# Mutating an antibody Fv against bacterial ribosomal protein bS6

The target, small ribosomal subunit protein bS6: MIRKYEACILIDPGLDHSELEEEINNILEILKSSGTNVVHHELWGRRTLMYPIKKKNEGYYYLFHFETTPDTLKKINDGLKHREKVLRTLILNIKEFPEFTKNGESESQ

The starting Fv (chains H: and L:, each numbered sequentially; unprefixed residues are the target's): VH: QVQLVQSGAEVRKPGASVKVSCKASGDSINSLGLSWVRQAPGQGLEWMGSIAPFFNYRAYAQKFQGRVTITADESTSTAYMELSSLRSEDTAIYYCARGRGRSYRLPSWGKGTLVTVSS VL: DIQMTQSPSTLSASIGDRVTITCRASEGILFQSAWYQQKPGKAPKLLIYKTDKLGSGAPSRFSGSGSGTDFTLTISSLQPDDFATYYCQQYFTDPITFGGGTKLEIK

Predicted complex (target, then binder):
Amino acid sequence: MIRKYEACILIDPGLDHSELEEEINNILEILKSSGTNVVHHELWGRRTLMYPIKKKNEGYYYLFHFETTPDTLKKINDGLKHREKVLRTLILNIKEFPEFTKNGESESQ
Amino acid sequence: QVQLVQSGAEVRKPGASVKVSCKASGDSINSLGLSWVRQAPGQGLEWMGSIAPFFNYRAYAQKFQGRVTITADESTSTAYMELSSLRSEDTAIYYCARGRGRSYRLPSWGKGTLVTVSS
Amino acid sequence: DIQMTQSPSTLSASIGDRVTITCRASEGILFQSAWYQQKPGKAPKLLIYKTDKLGSGAPSRFSGSGSGTDFTLTISSLQPDDFATYYCQQYFTDPITFGGGTKLEIK
Repeated sequence: MIRKYEACILIDPGLDHSELEEEINNILEILKSSGTNVVHHELWGRRTLMYPIKKKNEGYYYLFHFETTPDTLKKINDGLKHREKVLRTLILNIKEFPEFTKNGESESQ
Repeated sequence: QVQLVQSGAEVRKPGASVKVSCKASGDSINSLGLSWVRQAPGQGLEWMGSIAPFFNYRAYAQKFQGRVTITADESTSTAYMELSSLRSEDTAIYYCARGRGRSYRLPSWGKGTLVTVSS
Repeated sequence: DIQMTQSPSTLSASIGDRVTITCRASEGILFQSAWYQQKPGKAPKLLIYKTDKLGSGAPSRFSGSGSGTDFTLTISSLQPDDFATYYCQQYFTDPITFGGGTKLEIK
């Protein structure tokens, strides 16, 4: 059974913009190779952390919206866990995606 | 469509605290980021802090660190901003605003809550 | 902290004019800039986000441009409803910061 997910992936703040883009592409490949339908992804921003994670005090928060099966989530988590530049992954099962507009950002009020 | 309903105007004396509420309709408050922005009379916009409970994210502007607490109650879809040790300079309109998704571009704003701090 | 230096602070213009307001970030913010319109006694209204994307309900005469550190809001033909104060914002890095504002007045 297919379910909808939102993942918040925290990425090493030391990456420059091209390195960040490359890491996002690596994450997308992990999702797609697992048979996951990736609906949307966007940068939330570079945010201060409440406490250090892997000795970092900030990180890039990146959001991914995708559809997959619960069994596939384990493979996704395992793939993301091996990424050196991924500091933390948080995945939530959601009922529906927000509406997306130009460039995939949500605009509903 | 999300609407943000803020609590009414407050008057306080210096040294007191104030707690302003912001009730969200439509979506769960935990699924979206929420920010508090204030505006003193005749002044510009000043970010105070933000919360995104799902991500265990909470950040405050350094100017307010130690005096401001931002919380959210998922069961009532209500966020709160509490500012302590009030000074006359804290007289301002306090807005809650929320982004679409987790972005801090702010398409939805409450109408504001005037907090007046006077002796 | 990323400072947003907005100019001019006050701008006088006539109905029908093309108006340009600028904002400079003290360091790169990618494309994560926004513009807000505020009228007296009202909450700010989102006009532009992600540099050049038109916010819901914003008139098409508003446009944004820029990259890196330099960002611009343009009103192609000023209307009576456009006399207000405008604020830029960066939302790339904590703390979130706003420009000082530009008050657009009738000439």

Every structure and effect on binding here was predicted by computer, not measured.

## H:Y104R/H:S108Y

In the starting Fv, the first parent sequence, H:Y104 lay against W44 and R47, while H:S108 had no stable contact. These mutations produced weaker predicted binding. The mutant could not be placed reliably on the target. Putting a positive charge beside R47 may have contributed.

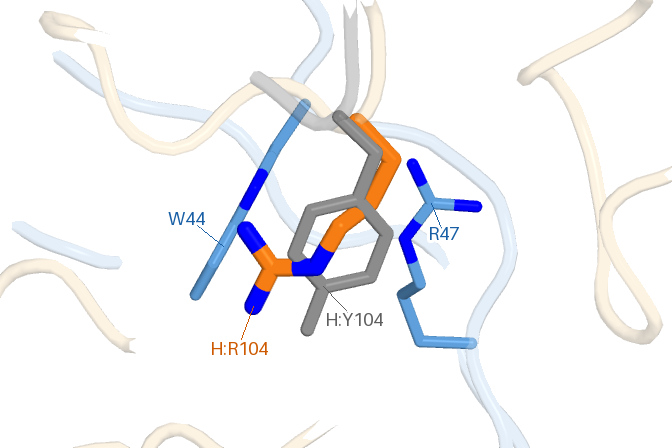
H:Y104R with W44 and R47, showing the old side chain in gray, the new in orange and target residues in blue. Only one of the repeated predictions is pictured each time, with dashes for its possible hydrogen bonds; the text follows the consensus of the predictions, so the two can differ.

## H:A52V/H:S108T

H:A52 rested on W44, and H:S108 made no lasting contact. Carrying these mutations, the binder was predicted to be impaired relative to the parent sequence. Its pose was uncertain. Branched valine may have crowded W44, although the threonine could also have been responsible.

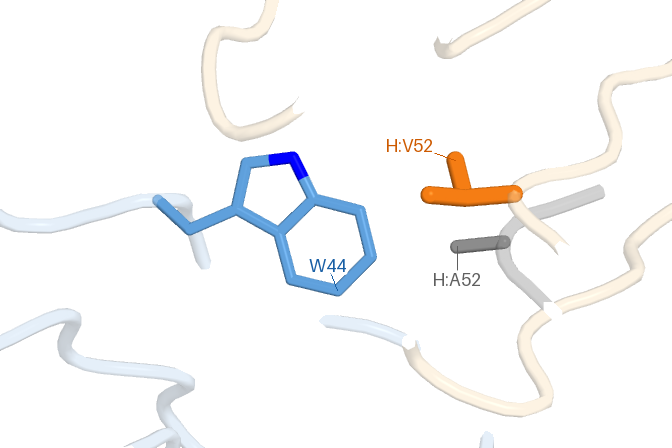
H:A52V with W44.

## L:Y49N/L:F92Y

Framework residue L:Y49 hydrogen-bonded to T101 and touched E105. In CDR-L3, L:F92 packed against L43, R46 and Y60 and formed a backbone hydrogen bond with R46. I read the prediction as a non-event for binding, so the parent sequence stayed. L:N49 lost contact, while L:Y92 kept L43 and the backbone bond and added a hydrogen bond to H17. Preserving the ring probably made that swap tolerable.

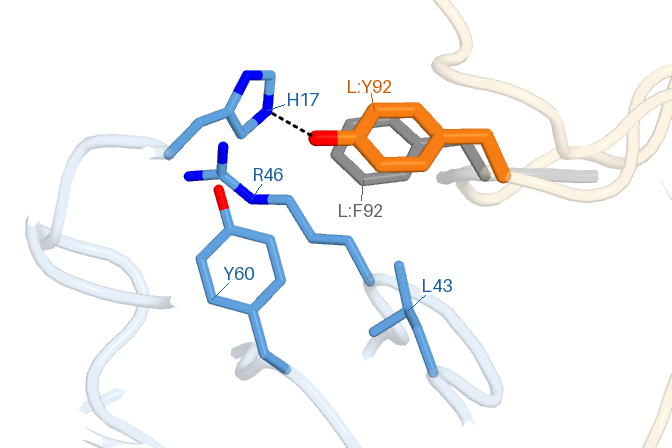
L:F92Y with H17, L43, R46 and Y60.

## H:F54L/L:F31N

H:F54, in CDR-H2, sat against L90 and L92; L:F31 had no stable contact. The predicted effect on binding was favorable, and this mutant became the parent sequence. The pose shifted, H:L54 only grazed the two leucines, and L:N31 stayed clear of the target. These contacts do not explain the gain.

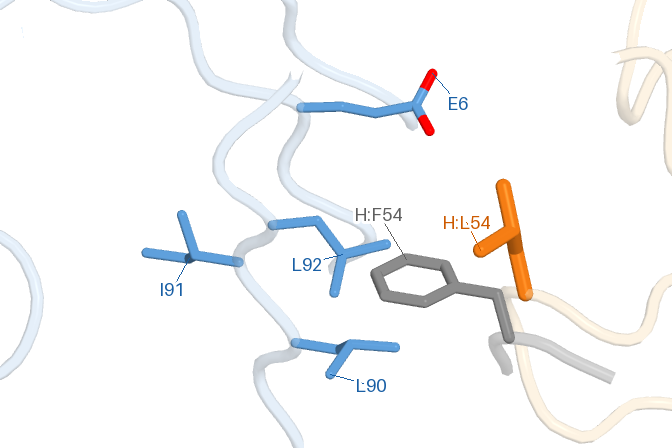
H:F54L with E6, L90, I91 and L92.

## H:R58P/L:F92L/L:T93W

H:R58 brushed M50. L:F92 contacted L43 and Y60, its backbone bonding to R46 and R47, and L:T93 hydrogen-bonded to the R46 backbone. The three mutations produced much weaker predicted binding. H:P58 lost contact, L:L92 moved onto G45 and R46 with its backbone bonds intact, and L:W93 lay against R46. The pose shifted, and CDR-H2 lost contacts with C8, W44 and R47. Proline may have distorted that loop, or the CDR-L3 changes may have displaced it.

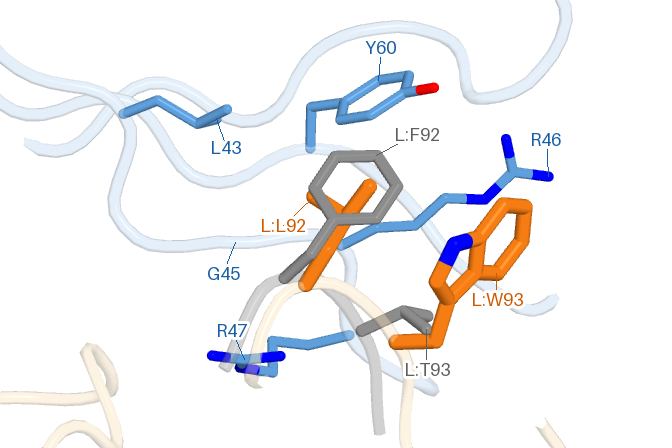
L:F92L/L:T93W with L43, G45, R46, R47 and Y60.

## L:L30I/L:D94L

L:L30 touched H17. L:D94 formed a salt bridge with R47 and hydrogen bonds to the backbones of R46 and T48. With these mutations, the binder was severely impaired in predicted binding, and no dependable pose emerged. Leucine cannot pair with an arginine's charge, making the loss of the aspartate the likelier cause.

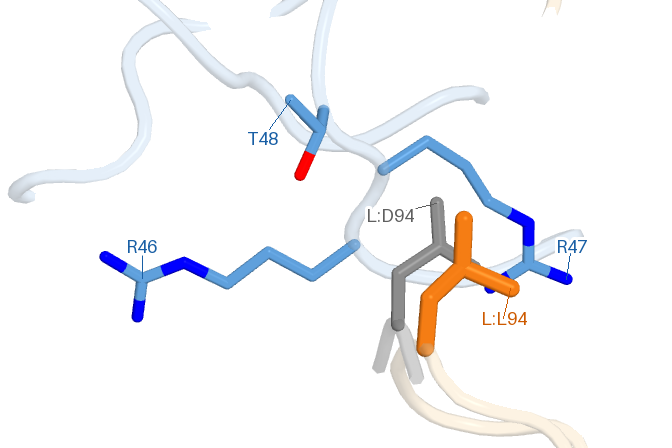
L:D94L with R46, R47 and T48.

## L:L30Y/L:F92G/L:D94S

L:L30 contacted H17, L:F92 covered L43 and Y60, and L:D94 paired with R47. As I see it, the prediction was a large loss for binding. The mutant's placement was unreliable. Removing both a ring and a negative charge plausibly undermined CDR-L3, and serine's hydroxyl may have been a poor substitute for a carboxylate.

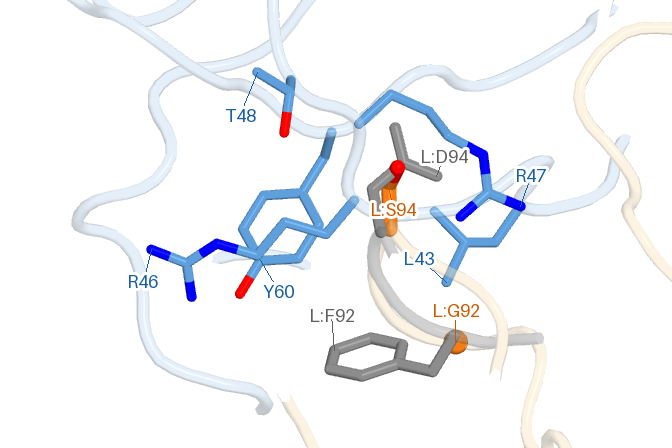
L:F92G/L:D94S with L43, R46, R47, T48 and Y60, the mutant laid onto the parent sequence's pose.

## H:L34Y/H:L106F

Neither leucine, in CDR-H1 and CDR-H3 respectively, had a stable target contact. The predicted effect on binding was neutral, and the parent sequence was retained. Neither new ring engaged the target. In a shifted pose, H:N56 gained hydrogen bonds to the M50 and Y51 backbones while L:T93 lost its bond to R46, perhaps an even trade.

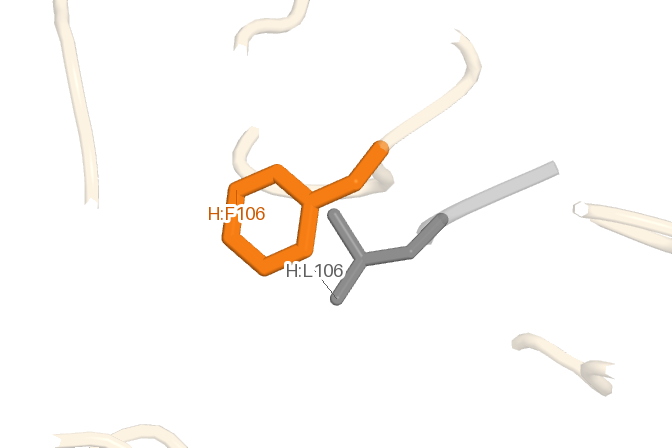
H:L106F, with no target residue close enough to draw.

## H:F55S/L:D94G

H:F55 nestled against C8, W44 and L90, and L:D94 held R47. The pair of mutations produced far weaker predicted binding, with no trustworthy pose. Serine was probably too small for that hydrophobic patch. However, all three mutants lacking L:D94 had fared this poorly, so the missing charge might have sufficed.

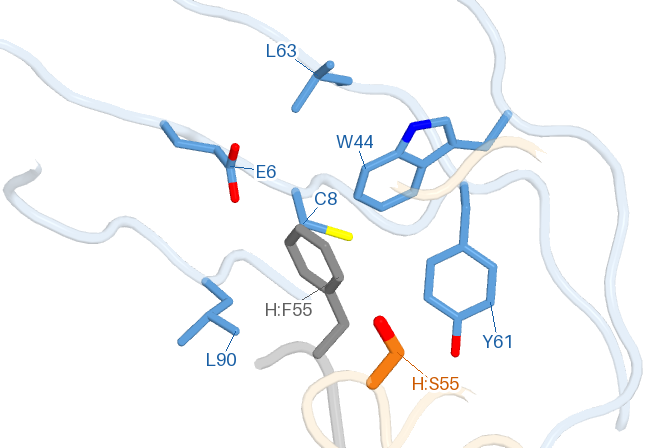
H:F55S with E6, C8, W44, Y61, L63 and L90.

## H:L54F/H:R105K/L:T93N

H:L54 skimmed L90 and L92, H:R105 formed a salt bridge with E42, and L:T93 bonded to the R46 backbone. Carrying these mutations, the binder was predicted to be impaired. H:F54 restored the packing on both leucines, H:K105 kept the salt bridge, and L:N93 touched R46 without the hydrogen bond. The result was consistent with a preference for leucine at H:54, without isolating it.

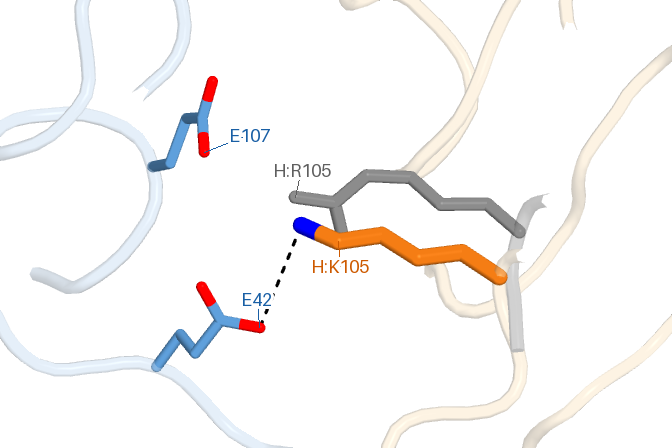
H:R105K with E42 and E107.

## H:F55Y/L:T93A

H:F55 packed against C8, W44 and L90, and L:T93 hydrogen-bonded to the R46 backbone. I read the prediction as a gain for binding, and this mutant became the parent sequence. H:Y55 kept C8 and L90 and added a hydrogen bond to E6. L:A93 rested against R46, which gained a salt bridge with L:E27 as the pose shifted. Tyrosine probably suited a hydrophobic patch with an acidic rim, while alanine may have made room around R46.

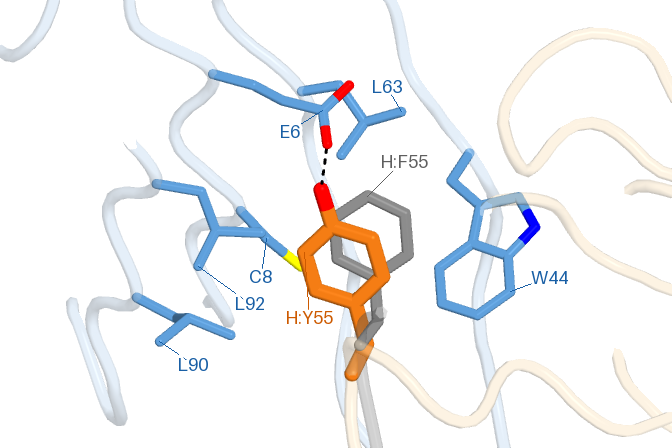
H:F55Y with E6, C8, W44, L63, L90 and L92.

## H:R58L/L:S56P

H:R58 leaned on M50, and L:S56, in CDR-L2, had no stable contact. The predicted effect on binding was neutral, leaving the parent sequence in place. H:L58 still met M50, and L:P56 stayed off the target. The M50 contact apparently did not need a charge.

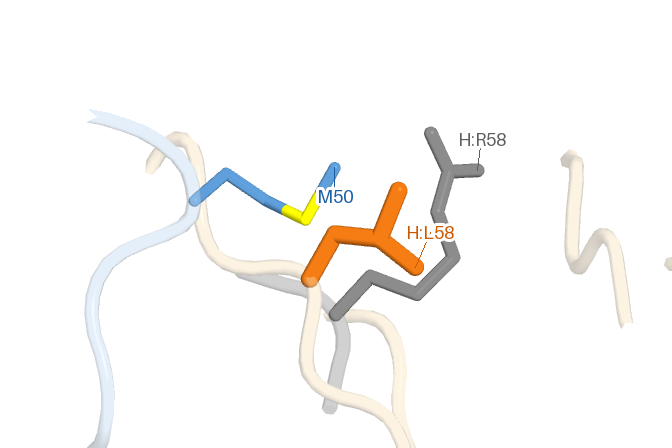
H:R58L with M50.

## L:L30S/L:Y49N

L:L30 touched H17, while L:Y49 now only grazed T101. These mutations left predicted binding essentially unaltered and were not kept. Both new residues lost contact, H:R105 lost its salt bridge with E42, and H:Y55 exchanged L90 for L63. The lost contacts therefore seemed dispensable.

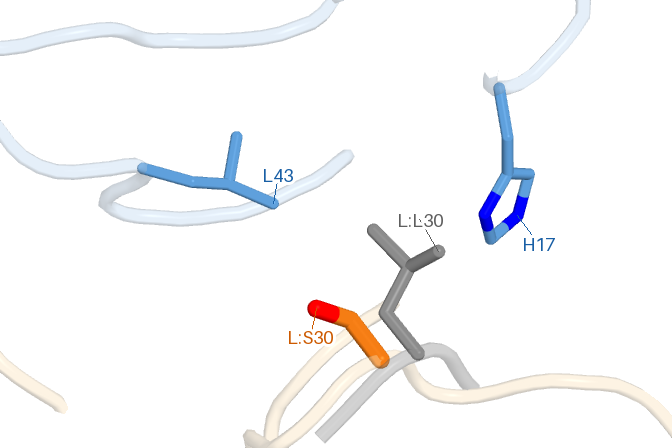
L:L30S with H17 and L43.

## H:Y104M/H:R105Y/L:F92Y

H:Y104 lay against W44 and R47, and H:R105 paired with E42. L:F92 contacted L43 and Y60 and bonded to R46 through its backbone. Carrying these mutations, the binder was improved in predicted binding and became the parent sequence. H:M104 kept W44, H:Y105 had no stable contact, and L:Y92 retained L43 and the backbone bond. H:Y55 gained packing against E6 and L63 but left L90. Flexible, uncharged methionine may have fitted W44 better, though no mutation could be credited alone.

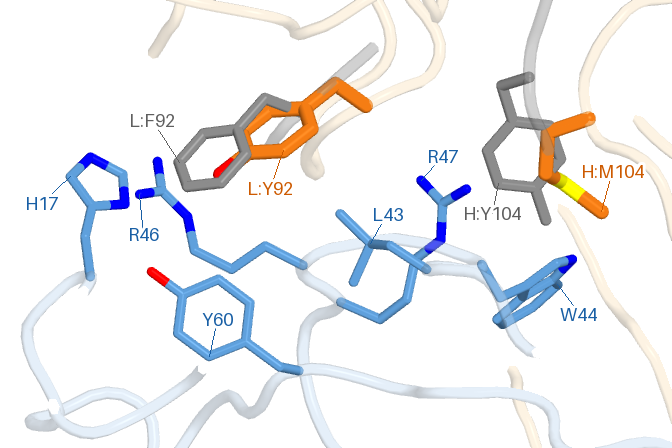
L:F92Y/H:Y104M with H17, L43, W44, R46, R47 and Y60.

## L:Y91R/L:Y92G

The L:Y91 backbone hydrogen-bonded to R47, while L:Y92 covered L43 and bonded to the R46 backbone. To my eye, the prediction was a loss for binding. The pose shifted, though both backbone bonds survived. L:R91 reached the W44 backbone but brought its charge close to R47, and L:G92 left L43. Repulsion and lost packing were both plausible causes.

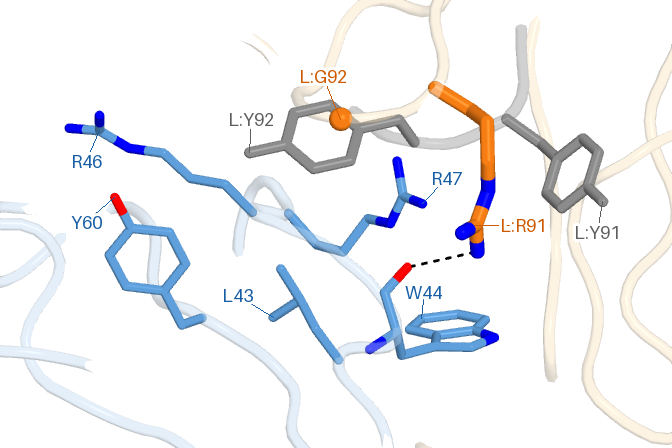
L:Y91R/L:Y92G with L43, W44, R46, R47 and Y60.

## H:N30R/H:R58T/L:K53S

Of these residues, only H:R58 had a stable contact, with M50. The predicted effect on binding was neutral, and the parent sequence stood. H:T58 maintained that contact, H:R30 did not engage the target, and L:S53 brushed T101 and K102, probably too lightly to matter.

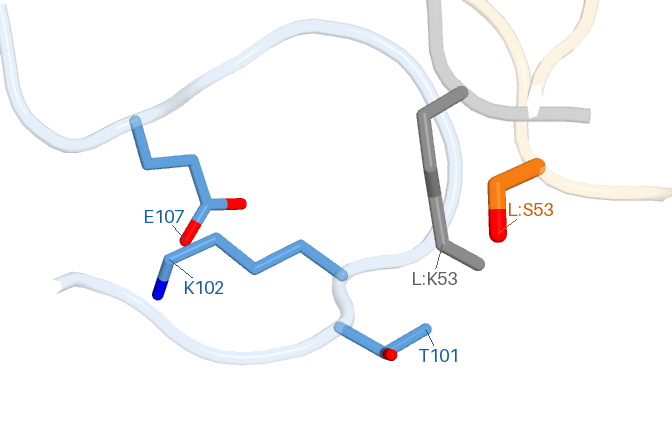
L:K53S with T101, K102 and E107.

## H:R58T/L:K53S

H:R58 again started against M50, with L:K53 out of steady contact. The two mutations produced practically unaltered predicted binding and were set aside. H:T58 stayed on M50, joined by H:Y60, while L:S53 grazed T101 and L:D94 gained a hydrogen bond to T48. Comparison with the previous mutant suggested that H:N30R had made little difference.

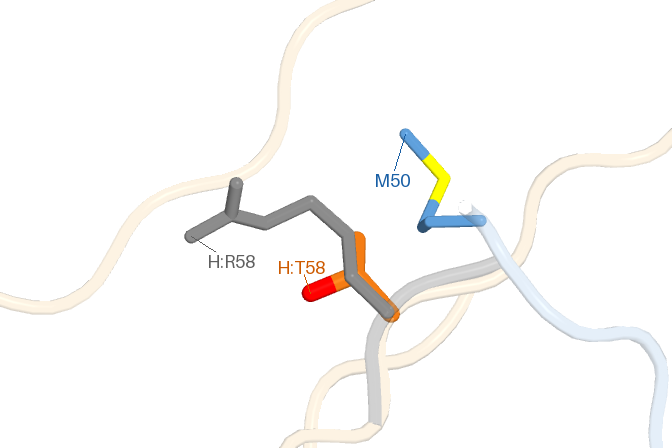
H:R58T with M50.

## H:R100H/L:Y91G

H:R100, in CDR-H3, formed a salt bridge with E99, and the L:Y91 backbone bonded to R47. With these mutations, the binder was predicted to be impaired relative to the parent sequence. H:H100 touched N103 instead, and L:G91 kept the backbone bond. The lost salt bridge may have mattered, or the tyrosine may have supported CDR-L3, since both mutants lacking it ranked lower.

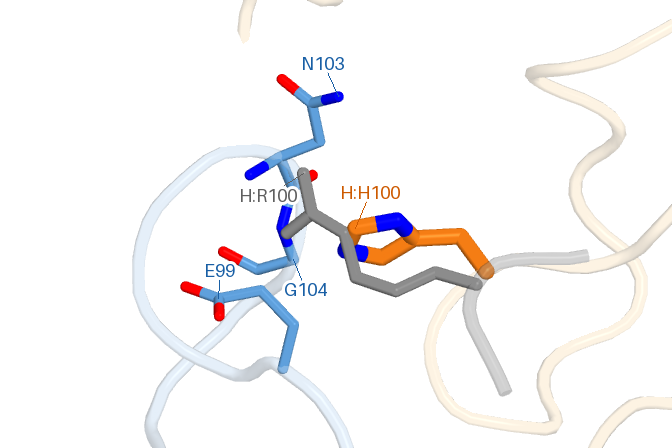
H:R100H with E99, N103 and G104, the parent sequence laid onto the mutant's pose.

## What the predictions favor against bS6

The best design combined H:F54L/L:F31N, H:F55Y/L:T93A and H:Y104M/H:R105Y/L:F92Y. Its predicted binding was far better than that of the starting Fv, and its interface was modelled with confidence.

Its sequence: VH: QVQLVQSGAEVRKPGASVKVSCKASGDSINSLGLSWVRQAPGQGLEWMGSIAPLYNYRAYAQKFQGRVTITADESTSTAYMELSSLRSEDTAIYYCARGRGRSMYLPSWGKGTLVTVSS VL: DIQMTQSPSTLSASIGDRVTITCRASEGILNQSAWYQQKPGKAPKLLIYKTDKLGSGAPSRFSGSGSGTDFTLTISSLQPDDFATYYCQQYYADPITFGGGTKLEIK

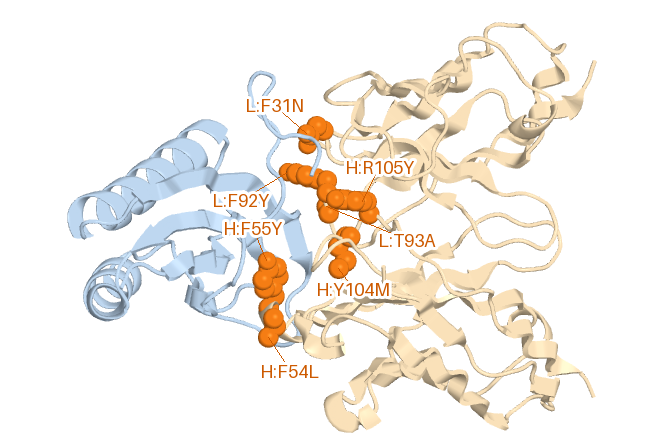
The final complex, with the target pale blue, the binder pale orange and side chains that differ from the start as orange spheres.

Mutations always came in groups, so preferences at single positions remain inferences. The predictions centered the interface on the target's strand from L43 to T48. CDR-L3 held it through backbone hydrogen bonds, with an aromatic residue favored at L:92 over L43, alanine at L:93 and, most consistently, aspartate at L:94 opposite R47. L:E27 supplied a second negative charge beside R46.

The heavy chain surrounded W44 with small H:A52, aromatic H:Y55 and H:Y57, and flexible H:M104. H:Y55 both covered C8 and L63 and hydrogen-bonded to E6, with H:L54 nearby on L92. H:R102 and H:R100 paired with E6 and E99. Positions H:58, L:30, L:49 and L:53 tolerated some substitutions without predicted benefit.

The predictions argued against removing L:D94, placing arginine near R47, or stripping the rings from H:55, L:91 and L:92. More tentatively, they disfavored extra bulk at H:52 or L:93 and proline at H:58.